# A helical minibinder for bacterial dTTP/UTP pyrophosphatase

The starting design is a 64-residue minibinder that lays two helices, joined by a loop, against a bacterial dTTP/UTP pyrophosphatase. Every structure and binding outcome here comes from prediction, with nothing measured.

Target sequence: MILASSSPRRRELLNQIGVRFDIDVADIDETPEQNEAPVAYVERMALEKARTVASRHPGQVVLGSDTSVIFCDRILGKPVDDSDAKATLASLSGQTHSVLSAVALVCGDQERVISVSTQVRFRELGDEEIAAYVKTGEPADKAGSYGIQGLGAILVAGIKGSYSNVVGLPLTETAALLNEFKVPVWQAGL

Starting binder: QSEYERLRRLYQRLVERLFRLFYERRRYLAGGGDRNGPEYKRIKRRFERAFEAYDDARRALKNQ

This is the structural model for those sequences.
Amino acid sequence: MILASSSPRRRELLNQIGVRFDIDVADIDETPEQNEAPVAYVERMALEKARTVASRHPGQVVLGSDTSVIFCDRILGKPVDDSDAKATLASLSGQTHSVLSAVALVCGDQERVISVSTQVRFRELGDEEIAAYVKTGEPADKAGSYGIQGLGAILVAGIKGSYSNVVGLPLTETAALLNEFKVPVWQAGL
Amino acid sequence: QSEYERLRRLYQRLVERLFRLFYERRRYLAGGGDRNGPEYKRIKRRFERAFEAYDDARRALKNQ
Repeated sequence: MILASSSPRRRELLNQIGVRFDIDVADIDETPEQNEAPVAYVERMALEKARTVASRHPGQVVLGSDTSVIFCDRILGKPVDDSDAKATLASLSGQTHSVLSAVALVCGDQERVISVSTQVRFRELGDEEIAAYVKTGEPADKAGSYGIQGLGAILVAGIKGSYSNVVGLPLTETAALLNEFKVPVWQAGL
Repeated sequence: QSEYERLRRLYQRLVERLFRLFYERRRYLAGGGDRNGPEYKRIKRRFERAFEAYDDARRALKNQ
């Protein structure tokens, strides 16, 4: 199987469930289409990544994926600067937002795409702690300006759905798709 | 040049507005405000509208 992603988190998650894979990074236009719904966008991104890489690897199963943080029906990207990161975190404070991931598998003419939504609730944040967290640098390369696996773990009060989805790949749903494509799990040894 | 600078200034003002509303919501809750009441719902709606304006400005700035 080929993973069409450079995400270290997706590599770690697939390794965690014992999937054997090589990496080939997709280079696609990730520009949202005009008035594109978040589900349509993440599914299209996942599928285009998988298709692009699959064209280079005939006969192999290719996994593409995309993840977006959704608040007020808006996709939150990486912050443009620290001010943006602080404003984003202030907006999520004491609120629930969604993490939406799509997973696509492509092998020849066989294609499957799914999406998974998980609710994430932030506790009430103080302005001093928001500033301190942004100063760590962790938000700068994160959609929604936080990382649940890192220093930002303490901002999250609760999750309704899949933790691995919030990290970057919904493992339950991914494993089911891998089974459909006859890609085994639990193959890794110590 | 002037379009980027104009968008940058708008973006900065909208960030400041979001923080003013962030503090307003915090003060309301700290004073014993009801998260299920109509006043909190009004505060949330103002925050959501401010967030939308901020997000529009942020996206416009990124497209420069």

The binder's first helix runs along the target helix carrying A87 and A90, reaching the acidic E124 and D127. Its second helix covers the target's loop around F71 and R74 and extends to D84. Each design mutates the incumbent, the best binder so far.

## Anchors on the two helices

What does R to H at position 25, in the first helix, do?

Result: The modelled interaction gets far weaker. R25 forms a salt bridge with target E124 and hydrogen-bonds to the backbone of target S93. Histidine is shorter and mostly neutral, so it probably cannot do the same, though the variant's placement is too uncertain to tell.

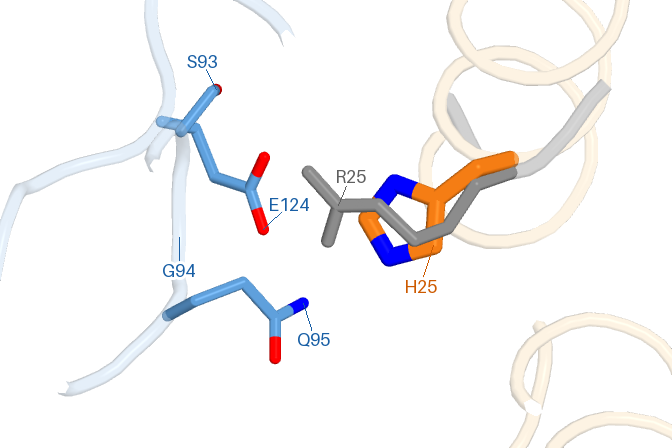
R to H at position 25 near target S93 and E124, with the old side chain gray, the new one orange and target residues blue. Dashes in these pictures mark polar contacts in a single prediction; the text goes by what most predictions agree on, which may be fewer bonds.

How about F to L at position 51, in the second helix?

Result: Predicted binding falls sharply, and no reliable pose emerges. F51 nestles among target F71, C72, R74, L76 and S91. Leucine is still hydrophobic but may be too small to cover that patch.

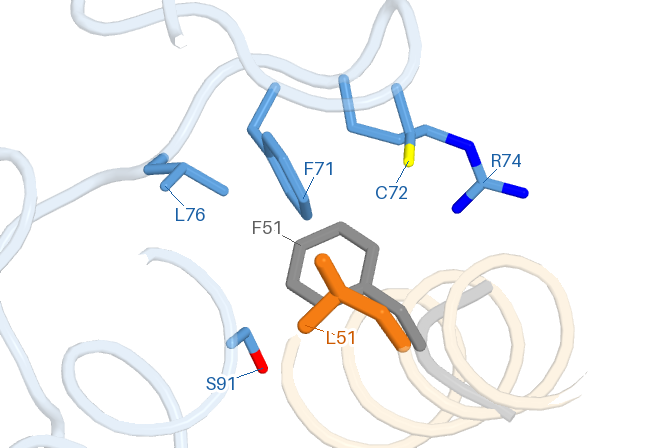
F to L at position 51, overlaid on the earlier pose beside target F71, C72, R74, L76 and S91.

And F to I at position 51?

Result: Again the modelled interaction is much weaker, with no dependable placement. Since both aliphatic replacements fail, the patch around target F71 and L76 seems to need a broad, flat ring.

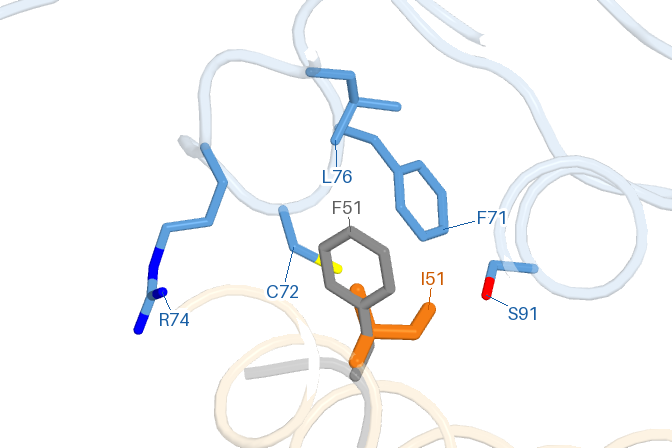
F to I at position 51, overlaid on the earlier pose beside target F71, C72, R74, L76 and S91.

## Along the first helix

What follows from F to Y at position 19?

Result: The modelled interaction holds steady, and the incumbent keeps F19. Tyrosine still rests against target K86 and A90 but loses A87. The added hydroxyl seems tolerated without finding a partner.

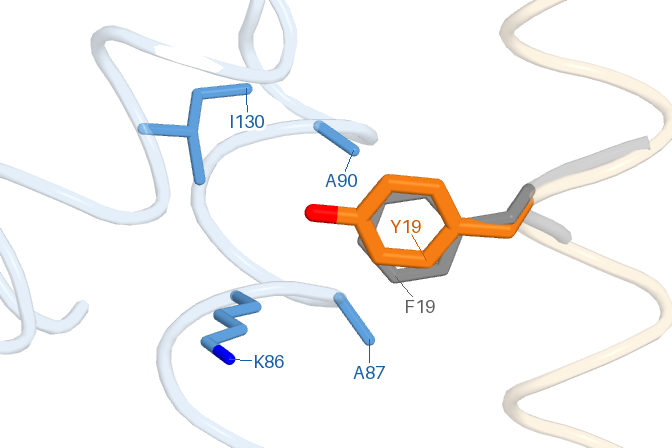
F to Y at position 19, with target K86, A87 and A90.

What about L to F at position 29?

Result: Predicted binding weakens. Leucine only grazes target E124, while phenylalanine presses against it. Hydrogen bonds also appear from binder R25 to the target's A90 backbone and from binder Y40 to target Q95. These gains do not explain the decline, though an oily ring may be a poor neighbor for a carboxylate.

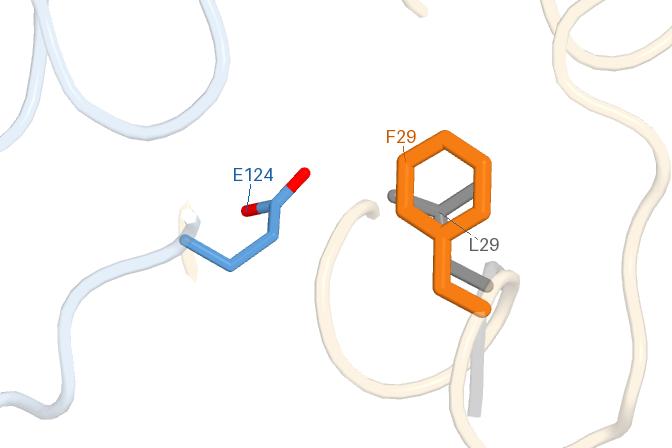
L to F at position 29, with target E124.

How does R to K at position 25 fare?

Result: The modelled interaction becomes far weaker. Lysine keeps the positive charge and the hydrogen bond to the target's S93 backbone, but loses the salt bridge to target E124. Its shorter reach may make both harder to hold at once.

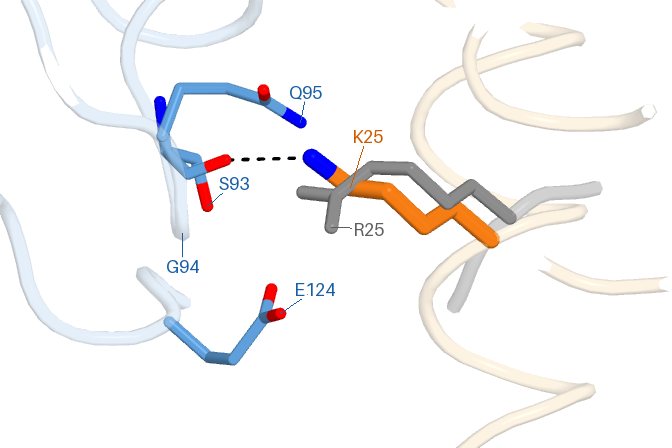
R to K at position 25, with target S93 and E124.

And R to Y at position 25?

Result: This too brings a large loss in predicted binding. Tyrosine trades the links to target S93 and E124 for a hydrogen bond to target Q95, apparently a poor exchange. Binder V15 and F22 also slip off target A87 and S93, respectively.

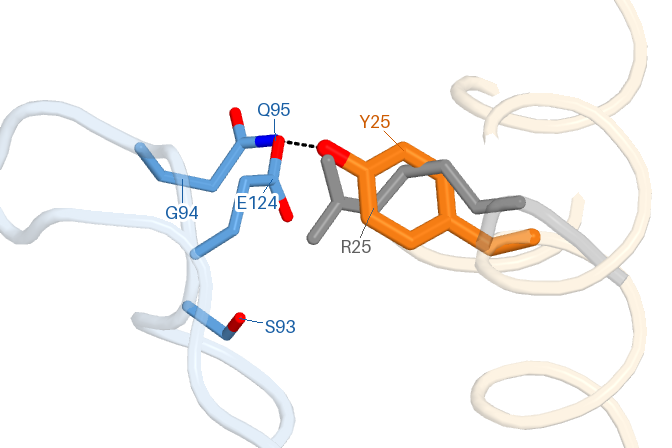
R to Y at position 25, with target S93, Q95 and E124.

## Around target D84

What happens with R to N at position 58, in the second helix?

Result: The modelled interaction weakens greatly, leaving the pose uncertain. R58 lies against target V80 and forms a salt bridge with target D84. Short, neutral asparagine cannot supply that charge pairing, a likely reason for the loss.

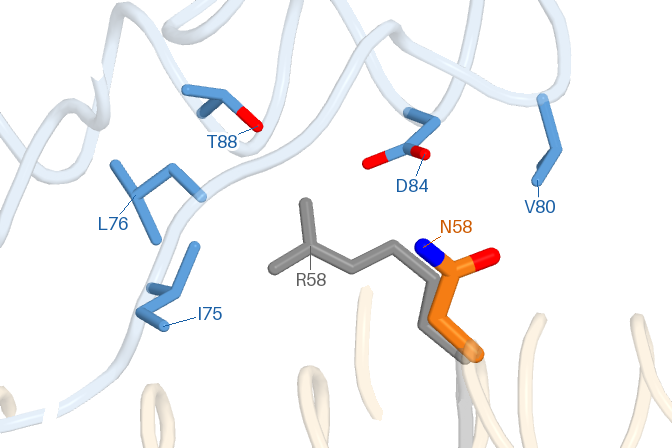
R to N at position 58, overlaid on the earlier pose near target V80 and D84.

What does Y to W at position 54, one turn away, do?

Result: The modelled interaction gets stronger, and this design becomes the incumbent. Tyrosine hydrogen-bonds to target D84 and touches A87, whereas tryptophan drops those bonds and spreads across target D84, A87 and T88. The broader ring seems to outweigh the losses, which include binder Y11's hydrogen bond to target D81 and the contacts of binder V15 and F19 with target A87.

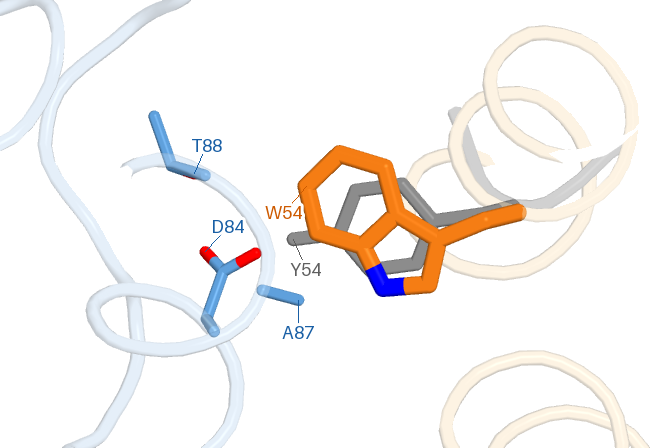
Y to W at position 54, with target D84, A87 and T88.

## Facing target D127

What comes of pairing V to R at position 15 with Y to E at position 23, both in the first helix?

Result: Predicted binding is weaker than the incumbent's. R15 settles against target S83 and A87, where valine only skims S83. However, E23 replaces a hydrogen bond to target D127 with a nearby like charge, and binder W54 loses target T88. Repulsion is a plausible cause, but neither mutation is tested alone.

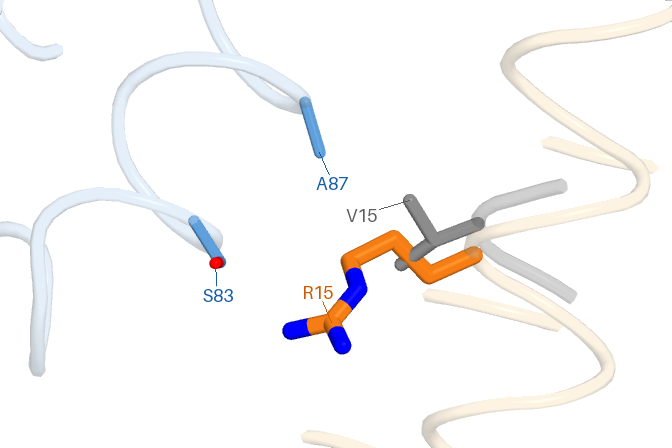
V to R at position 15, with target S83 and A87.

What about Y to R at position 23 together with K to M at position 44, in the second helix?

Result: The modelled interaction strengthens, and both mutations join W54 in the incumbent. R23 makes a salt bridge with target D127 in place of tyrosine's hydrogen bond, while M44, like the lysine, hardly reaches target Q95. Binder F22 and R26 also gain contact with target L125. The new charge pair is an appealing explanation, although the credit cannot be divided.

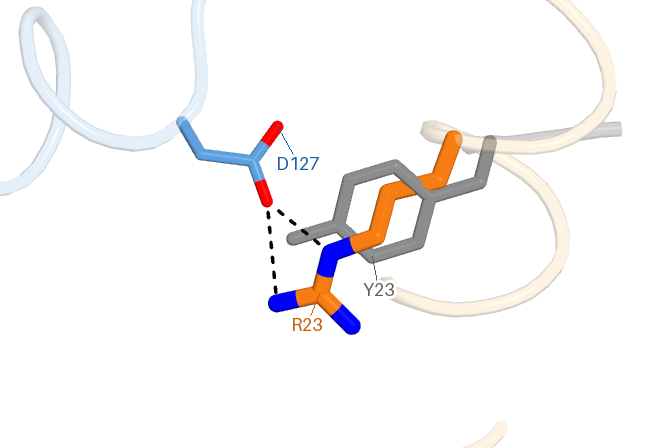
Y to R at position 23, with target D127.

## The second helix and the target's loop

How does E to Y at position 52 turn out?

Result: Predicted binding is essentially unchanged, so E52 stays. Glutamate already leans on target R74. Tyrosine keeps that contact and adds packing and a backbone hydrogen bond at target C72, yet the extra contacts bring no clear benefit.

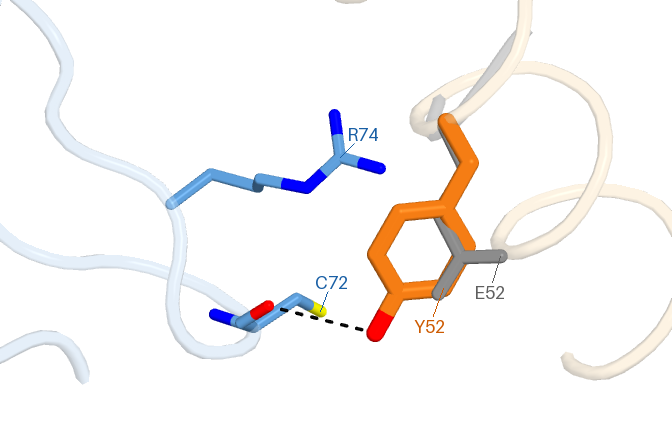
E to Y at position 52, with target C72 and R74.

And K to V at position 62, near the binder's end?

Result: The modelled interaction stays level, and K62 remains. Either side chain touches target V80, suggesting that this edge contact does not depend on charge.

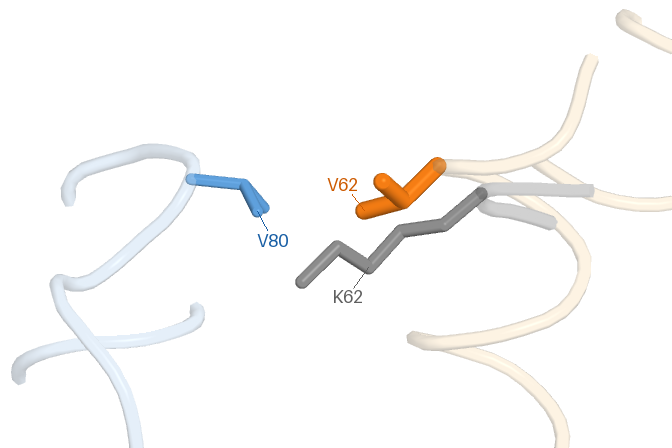
K to V at position 62, with target V80.

## Target E124 and the interface edges

What happens when R to K at position 25 accompanies E to Y at position 52?

Result: Predicted binding is about the same, and neither mutation is kept. This time K25 holds both target E124 and the S93 backbone, though it loses the incumbent arginine's contact with target G94. Y52 again engages target C72 and R74. The surviving salt bridge may explain why lysine is now tolerated, but the incumbent has also changed, so Y52 cannot be credited with a rescue.

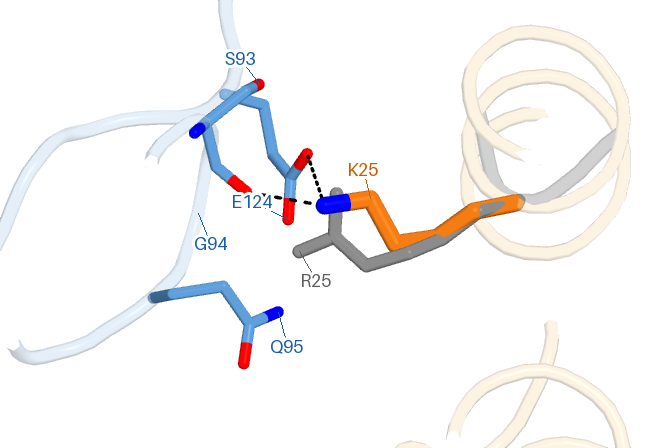
R to K at position 25, with target S93, G94 and E124.

What do Y to F at position 11 and E to M at position 48, one on each helix, do together?

Result: There is little change in the modelled interaction, and the incumbent stands. F11 lies against target D84 and M48 against target C72, where the old residues make only glancing contact. A hydrogen bond to the target's I75 backbone passes from binder R59 to R58. These shifts appear to be minor or to cancel out.

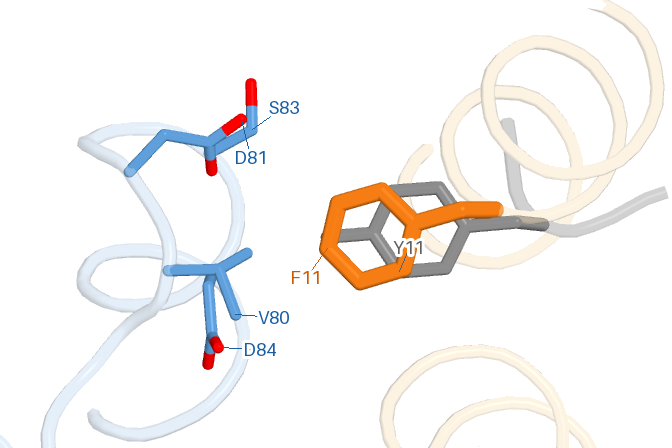
Y to F at position 11, with target D81, S83 and D84.

How about R to E at position 25?

Result: The modelled interaction gets much weaker. Glutamate puts a negative charge beside target E124, giving up the salt bridge and the backbone hydrogen bonds to target S93 and G94. Binder R26 also loses its bond to target L125. The pattern fits a need for charge pairing here.

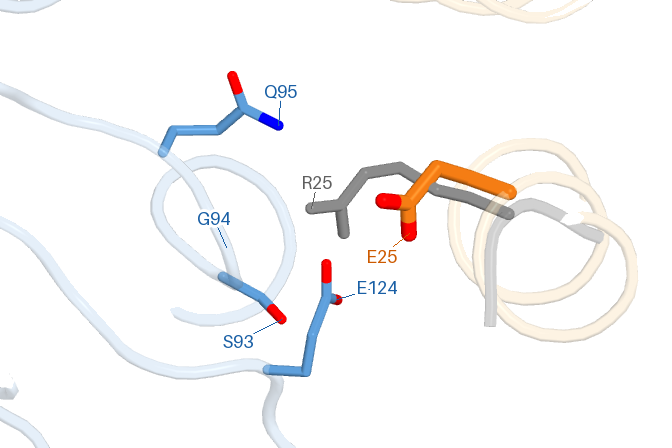
R to E at position 25, with target S93, G94 and E124.

What does R to K at position 35, in the binder's loop, do?

Result: Predicted binding is comparable, so R35 stays. Lysine preserves the salt bridge to target E124, suggesting that either positive side chain can reach it from the loop.

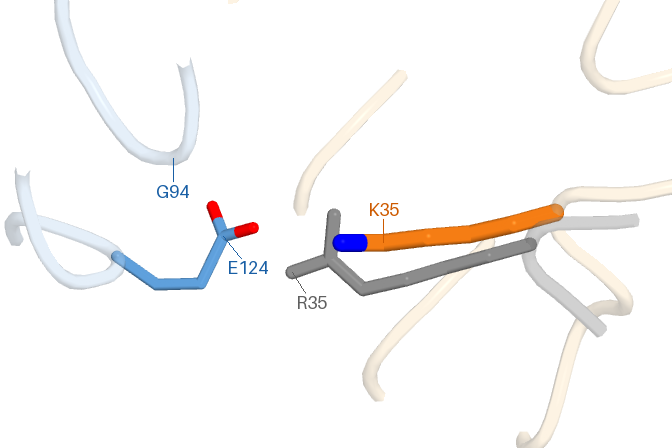
R to K at position 35, with target G94 and E124.

## The whole interface

The best design carries Y to R at position 23, K to M at position 44 and Y to W at position 54. Its modelled interaction is far stronger than the starting design's, and its interface is predicted with confidence.

Final binder: QSEYERLRRLYQRLVERLFRLFRERRRYLAGGGDRNGPEYKRIMRRFERAFEAWDDARRALKNQ

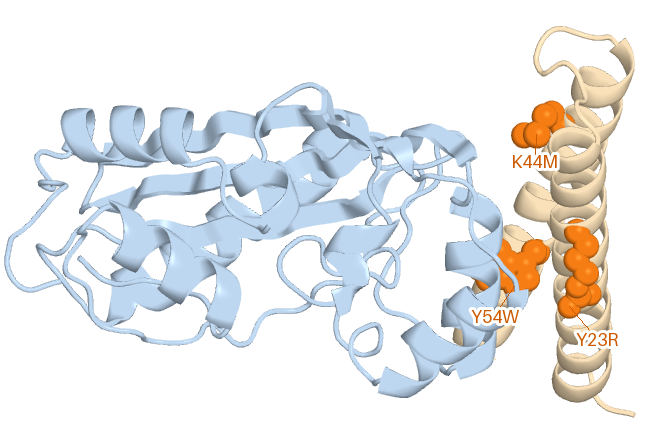
The final complex, with the target pale blue, the binder pale orange and side chains that differ from the start as orange spheres.

The predictions favor an aromatic center flanked by positive charges. On the binder, that means phenylalanine at 51 for the patch around target F71, and tryptophan at 54 over target D84 and A87. Binder F22, never varied, and either phenylalanine or tyrosine at 19 cover the area around target A90.

Around that center, the models favor long, basic side chains: binder R25 and either arginine or lysine at 35 for target E124, binder R58 for target D84, and binder R23 and R26 for target D127, though neither of that last pair is tested alone. Arginine is the dependable choice at 25, where lysine is tolerated only in the design that keeps the salt bridge.

The predictions argue against acidic residues facing target E124 or D127, leucine or isoleucine at binder position 51, asparagine at 58 and phenylalanine at 29. Binder positions 11, 48, 52 and 62 accept the replacements tried, with no clear gain in predicted binding.